# Fitting a minibinder to the helices of an ESAT-6-like protein

The site on this ESAT-6-like protein from Micrococcales posed a problem of shape and solvation. Its helices presented a long strip of aliphatic and aromatic side chains, interrupted by a few polar and charged groups, and a binder had to cover the first without stranding the second away from water. All structures and outcomes described here are model predictions, plausible but not verified by experiment.

Target sequence: MITKIPFSGLEAIAAKLRATDSQLRAGYEQLTGELRSTMAEWGDDTDSRAAYDQFKTRCDRAFLEMADALAKIPVAVEQVRTTSIETERANAATFQ

Starting binder, 94 residues: MSAEEVREEFDELIDLVVSGEVDDREEVVRRLEEIVERAKENLDPDDGVFEEMAKVIKRIFKVAAKSNPKVQNLLGDLFEKALKFQADFLLRSL

The binder met the target mainly through its helices 3 and 4. Each design added substitutions to the best design so far and was compared with it. Residues belong to the binder unless identified as the target's.

## The central patch and its flanks

The first design, p.Ala64Trp + p.Ala65Ile + p.Phe79Asp, was predicted to destabilize the complex severely. The alanines had fitted against target Trp42, Tyr52 and Phe55, and Phe79 against target Tyr28 and Cys59. No reliable binding arrangement emerged, so crowding and a buried carboxylate were only plausible causes.

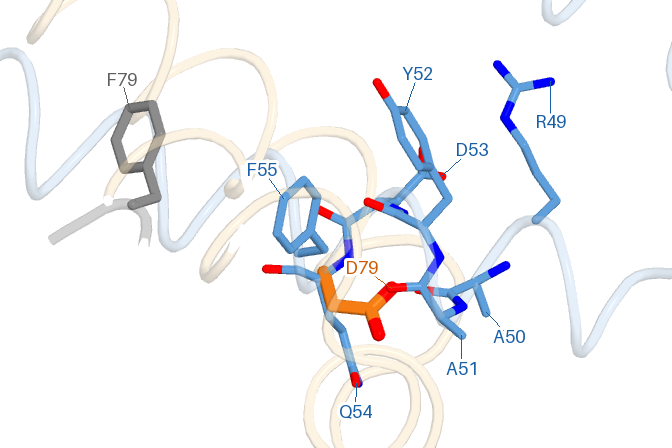
The p.Phe79Asp variant laid onto the earlier pose, with the old side chain gray, the new one orange and target residues, including Tyr52 and Phe55, blue. Only one of the repeated predictions is pictured each time, with dashes for its possible hydrogen bonds; the discussion ignores those that don't recur across predictions.

With p.Phe61His + p.Asp77Glu + p.Phe79Tyr, the result was a poorer predicted binder. His61, on helix 3, lost the phenylalanine's contacts with target Tyr28, Thr32 and Phe55, while Tyr79, on helix 4, exchanged target Tyr28 for target Ala62. Glu77 preserved the salt bridge to target Arg58, which suggested that the more polar rings were the likelier problem.

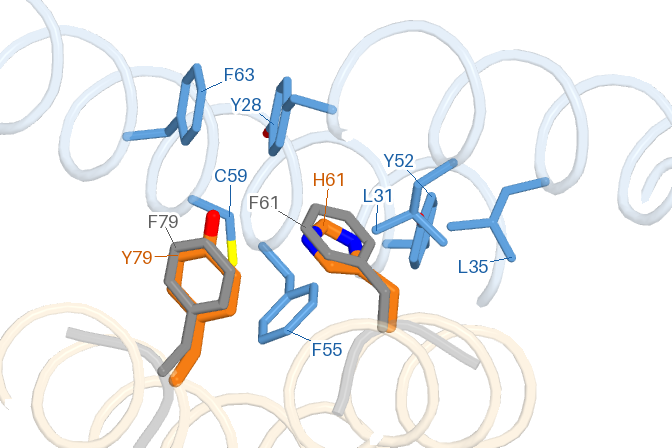
Substitutions p.Phe61His + p.Phe79Tyr among target Tyr28, Leu31, Leu35, Phe55 and Cys59.

Next, p.Asp47Thr + p.Phe50Lys + p.Leu75Met was predicted to stabilize the complex and was carried forward. Leu75 had only grazed target Phe55, whereas the longer, flexible methionine settled against it. Lys50 gave up the phenylalanine's contacts with target Thr20 and Leu24, and loop position 47 had no lasting contact either way. Met75 offered the simplest explanation, although its effect was not isolated.

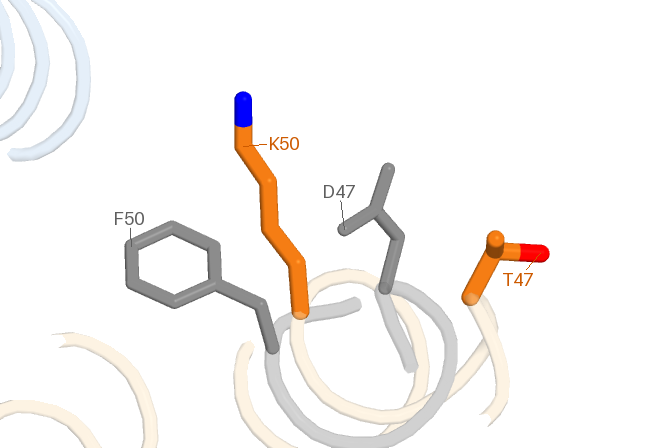
Substitutions p.Asp47Thr + p.Phe50Lys, with the old binder laid onto the new pose and no target residue close enough to draw.

The combination p.Asp77Trp + p.Glu80Asp + p.Leu94His left predicted stability essentially unchanged and was not kept. Trp77 lost the salt bridge to target Arg58, but Asp80 maintained its own. The terminal His94 stayed against target Lys16 and left target Leu17. New backbone hydrogen bonds, from Gly76 to target Arg58 and from Leu91 to target Lys16, may have offset the losses.

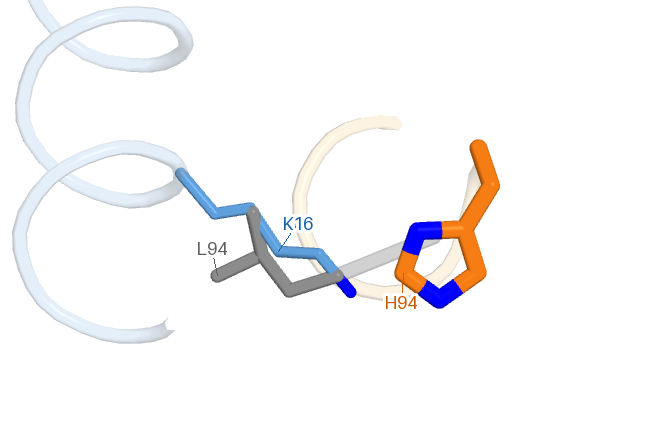
Substitution p.Leu94His beside target Lys16, with the old binder laid onto the new pose.

## Around target Leu35, Phe55 and Cys59

The design p.Phe61Arg + p.Gln72Glu + p.Phe79Leu was a far poorer predicted binder. Phe61 had nestled among target residues including Leu35, Tyr52, Phe55 and Cys59, and Gln72 had leaned on target Phe55. The variant could not be placed confidently; bringing charges into this nonpolar patch while removing aromatic rings was probably costly.

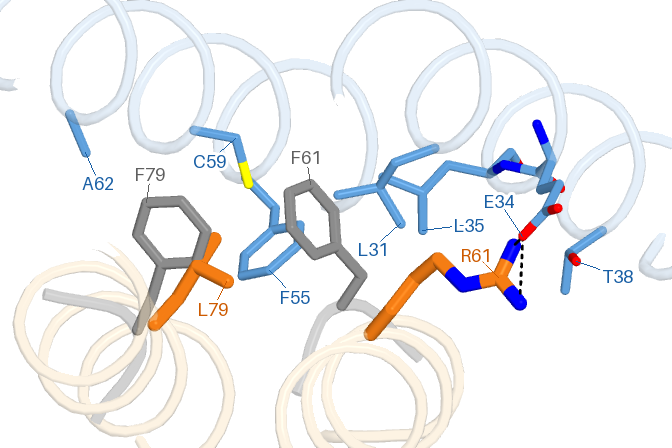
Substitutions p.Phe61Arg + p.Phe79Leu with target Leu31, Leu35, Phe55 and Cys59.

For p.Lys62Val + p.Gln72Glu + p.Phe79Ile, the prediction was strong destabilization. Val62 still touched target Trp42 but no longer reached target Leu35, and Glu72 merely brushed the surface. Ile79 kept target Cys59 and gained target Phe55, but lost target Tyr28 and Ala62. Shorter, branched side chains apparently could not span the same surfaces.

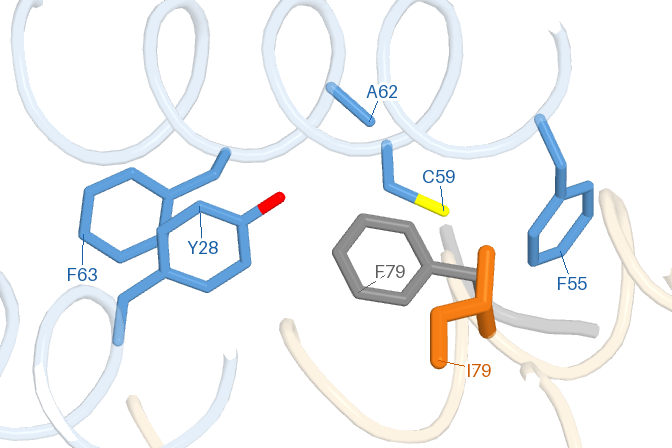
Substitution p.Phe79Ile among target Tyr28, Phe55, Cys59, Ala62 and Phe63.

Introducing p.Lys58Met + p.Ala64Tyr + p.Lys66Gln gave a much poorer predicted binder. Met58 lay against target Leu31 and Leu35 as the lysine had, but Gln66 lost the hydrogen bond to the backbone of target Trp42. Tyr64 contacted target Ala51 and Phe55, while Met75 left target Phe55 and Ala65 left target Tyr52, as though the added ring had wedged its neighbours away.

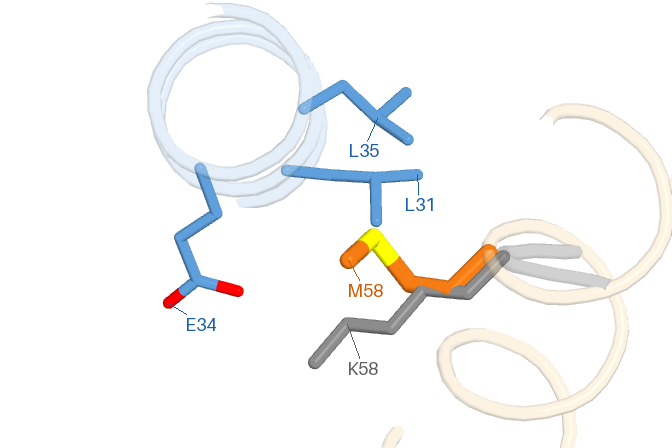
Substitution p.Lys58Met beside target Leu31, Glu34 and Leu35.

The set p.Lys58Arg + p.Phe61Trp + p.Ala64Ile was predicted to destabilize the complex greatly, and its geometry was too uncertain to assign contacts. Each substitution kept the broad chemical class but added bulk, so I suspected overpacking where the original residues had met target Leu35 and Phe55.

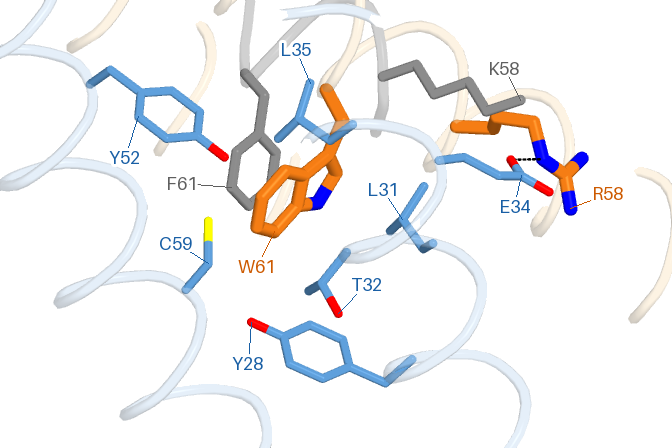
Substitutions p.Lys58Arg + p.Phe61Trp with target Tyr28, Leu31, Leu35 and Tyr52.

Then came p.Ala64Ile + p.Phe79Leu + p.Leu83Phe, a far poorer predicted binder with no dependable placement. Leu83 had rested on target Phe63 and Met66, one helical turn beyond Phe79. All the replacements were hydrophobic, suggesting that this surface demanded a matching shape as well.

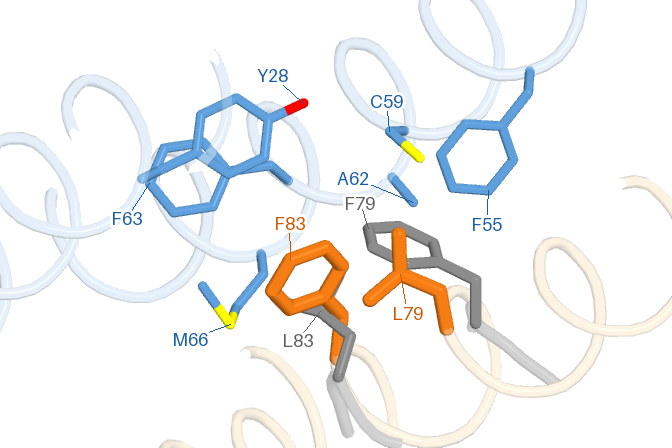
Substitutions p.Phe79Leu + p.Leu83Phe with target Tyr28, Cys59, Phe63 and Met66.

## From target Tyr52 to Met66

The design p.Ile57Arg + p.Ala65Gln + p.Leu83Ser was predicted to stabilize the complex and became the best design so far. Gln65 left target Trp42, stayed against target Tyr52 and hydrogen-bonded to the backbone of target Leu35, which alanine's methyl group could not do. Position 57 switched from target Leu31 to target Phe63, which the smaller Ser83 no longer touched. The substitutions at 57 and 83 may therefore have complemented each other.

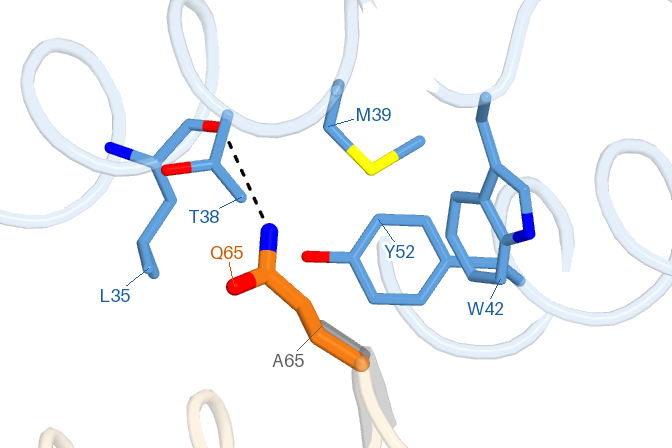
Substitution p.Ala65Gln among target Leu35, Met39, Trp42 and Tyr52, with the old binder laid onto the new pose.

On that background, p.Phe79Lys + p.Ser83Val + p.Ala87Arg was predicted to destabilize the complex sharply. Phe79 had by then been touching target Tyr28, Cys59, Ala62 and Phe63, with Ser83 and Ala87 against target Met66. No trustworthy structure resulted, but the cost of burying a lysine at 79 seemed the likeliest cause.

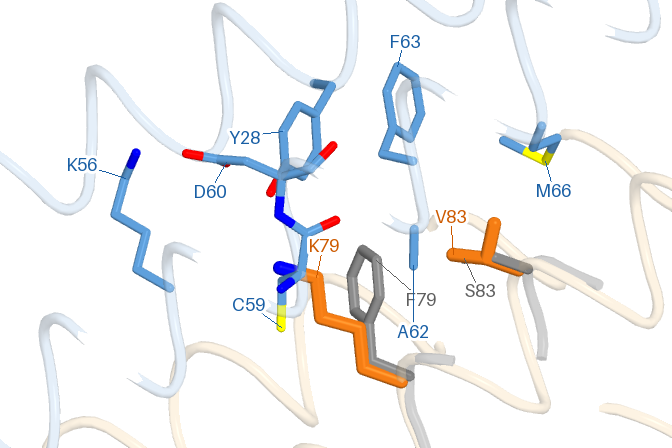
The p.Phe79Lys + p.Ser83Val substitutions laid onto the earlier pose, with target Tyr28, Cys59, Phe63 and Met66.

## Along helix 4 and its neighbours

The combination p.Pro69Val + p.Glu80Pro + p.Leu94Phe made a poorer predicted binder. Val69 stayed on target Ala51, and Phe94 added contact with target Lys16. However, target Arg58 lost both its salt bridge to position 80 and its backbone hydrogen bond with Asn73. Proline, which lacks an amide hydrogen, may also have distorted helix 4.

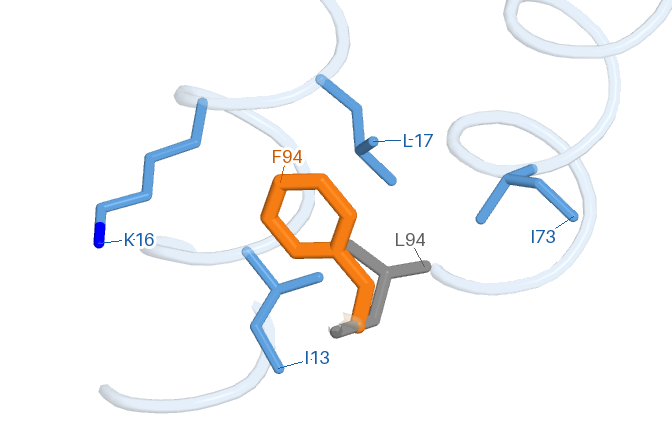
Substitution p.Leu94Phe with target Ile13, Lys16, Leu17 and Ile73.

With p.Phe79Tyr + p.Ala87Gly + p.Leu94Phe, the complex was predicted to be less stable. Tyr79 lost contact with target Phe63, as did Arg57, and Gly87 only skimmed target Met66. Phe94 gained target Ile13, and Gln72 and Ser83 formed hydrogen bonds to the target backbone, but these apparently did not repay the looser packing or glycine's poor helix propensity.

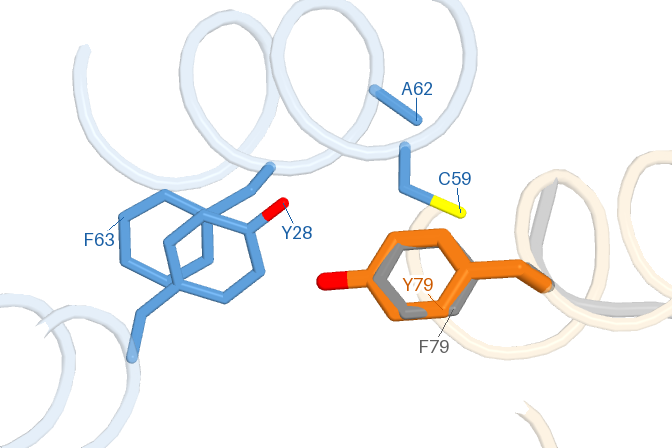
Substitution p.Phe79Tyr among target Tyr28, Cys59, Ala62 and Phe63.

The design p.Met53Phe + p.Ala87Lys + p.Leu90Ile was a better predicted binder and was retained. Lys87 kept target Met66 and extended to target Ala69, plausibly through its methylene chain. Ile90 met target Leu70 as leucine had, and position 53 had no persistent target contact before or after, so the contacts did not explain any contribution from those two.

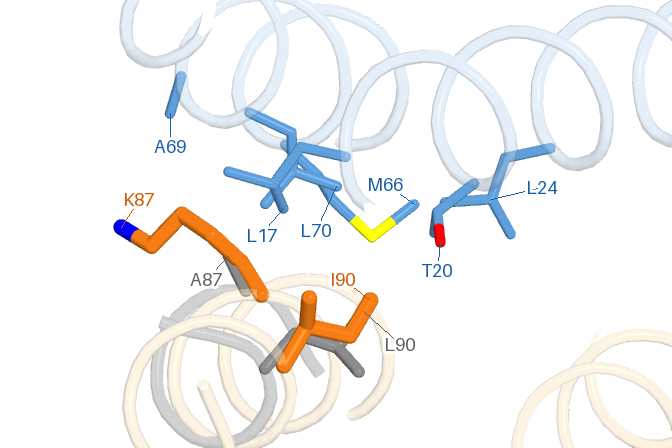
Substitutions p.Ala87Lys + p.Leu90Ile with target Met66, Ala69 and Leu70.

Adding p.Lys58Ile + p.Gln86Phe + p.Leu91Met was predicted to destabilize the complex. Ile58 remained on target Leu31 and Phe86 gained target Leu24, but Met91 lost target Leu70. Arg57 also left target Phe63, and Ser83 left target Ala62. The extra nonpolar surface seemed to come at the expense of existing packing.

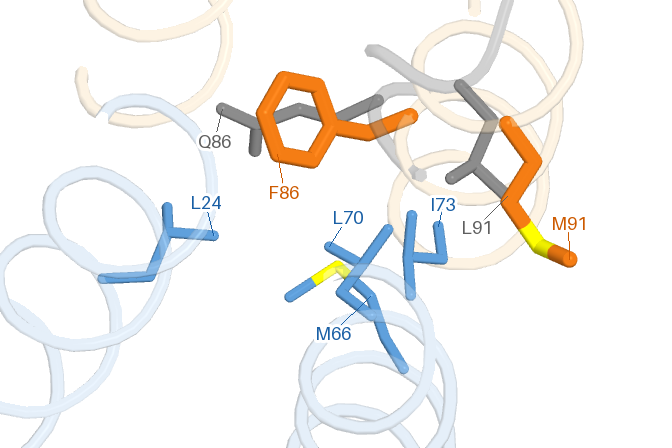
Substitutions p.Gln86Phe + p.Leu91Met with target Leu24, Met66, Leu70 and Ile73.

Restoring starting residues through p.Gln65Ala + p.Ser83Leu + p.Lys87Ala yielded a poorer predicted binder. Ala65 lost the hydrogen bond to target Leu35 and the packing on target Leu35 and Met39, while Ala87 no longer reached target Ala69. Leu83 regained target Phe63, but Arg57 and Phe79 both lost it, hinting at competition for that ring. This supported Gln65, Ser83 and Lys87 as a group without singling one out.

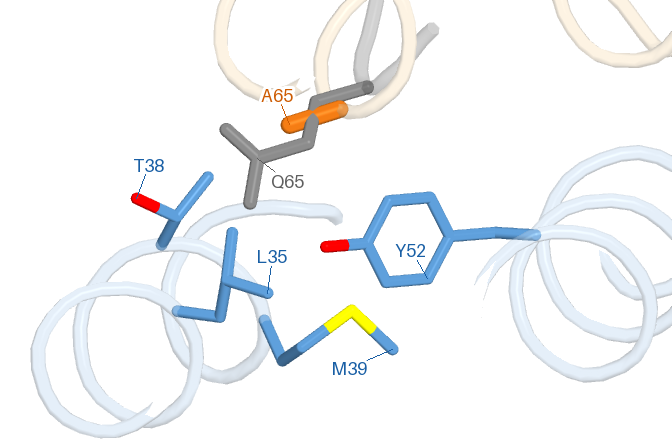
Substitution p.Gln65Ala beside target Leu35, Thr38, Met39 and Tyr52.

## The interface as a whole

The best design overall, a far better predicted binder than the start, carried p.Asp47Thr + p.Phe50Lys + p.Met53Phe + p.Ile57Arg + p.Ala65Gln + p.Leu75Met + p.Leu83Ser + p.Ala87Lys + p.Leu90Ile.

Final sequence: MSAEEVREEFDELIDLVVSGEVDDREEVVRRLEEIVERAKENLDPDTGVKEEFAKVRKRIFKVAQKSNPKVQNLMGDLFEKASKFQKDFILRSL

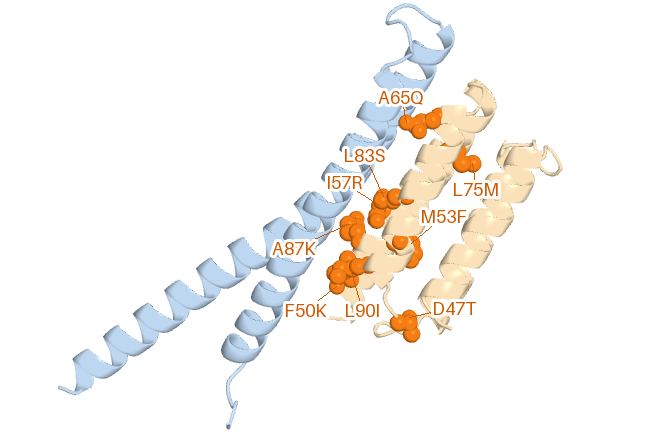
The final complex, with the target pale blue, the binder pale orange and side chains that differ from the start as orange spheres.

Because substitutions always came in groups, the preferences at individual positions remained inferences. The predictions favored a core of Phe61 and Phe79 against the patch around target Tyr28, Phe55 and Cys59, with a small Ala64 and a flexible Met75 beside target Phe55. Around it, they favored long side chains with polar tips: Gln65 reaching the backbone of target Leu35, Arg57 on target Phe63 in combination with a small Ser83, and Lys87 along target Met66 and Ala69. They also favored keeping an acidic partner for target Arg58 at position 80, and aliphatic residues at 90 and 91 against target Leu70 and Ile73. Positions 77 and 94 appeared more tolerant.

The predictions disfavored every design that replaced either core phenylalanine, even with another aromatic residue, and every design that enlarged Ala64. Those that put proline at 80 or glycine at 87, within helix 4, were also poorer predicted binders.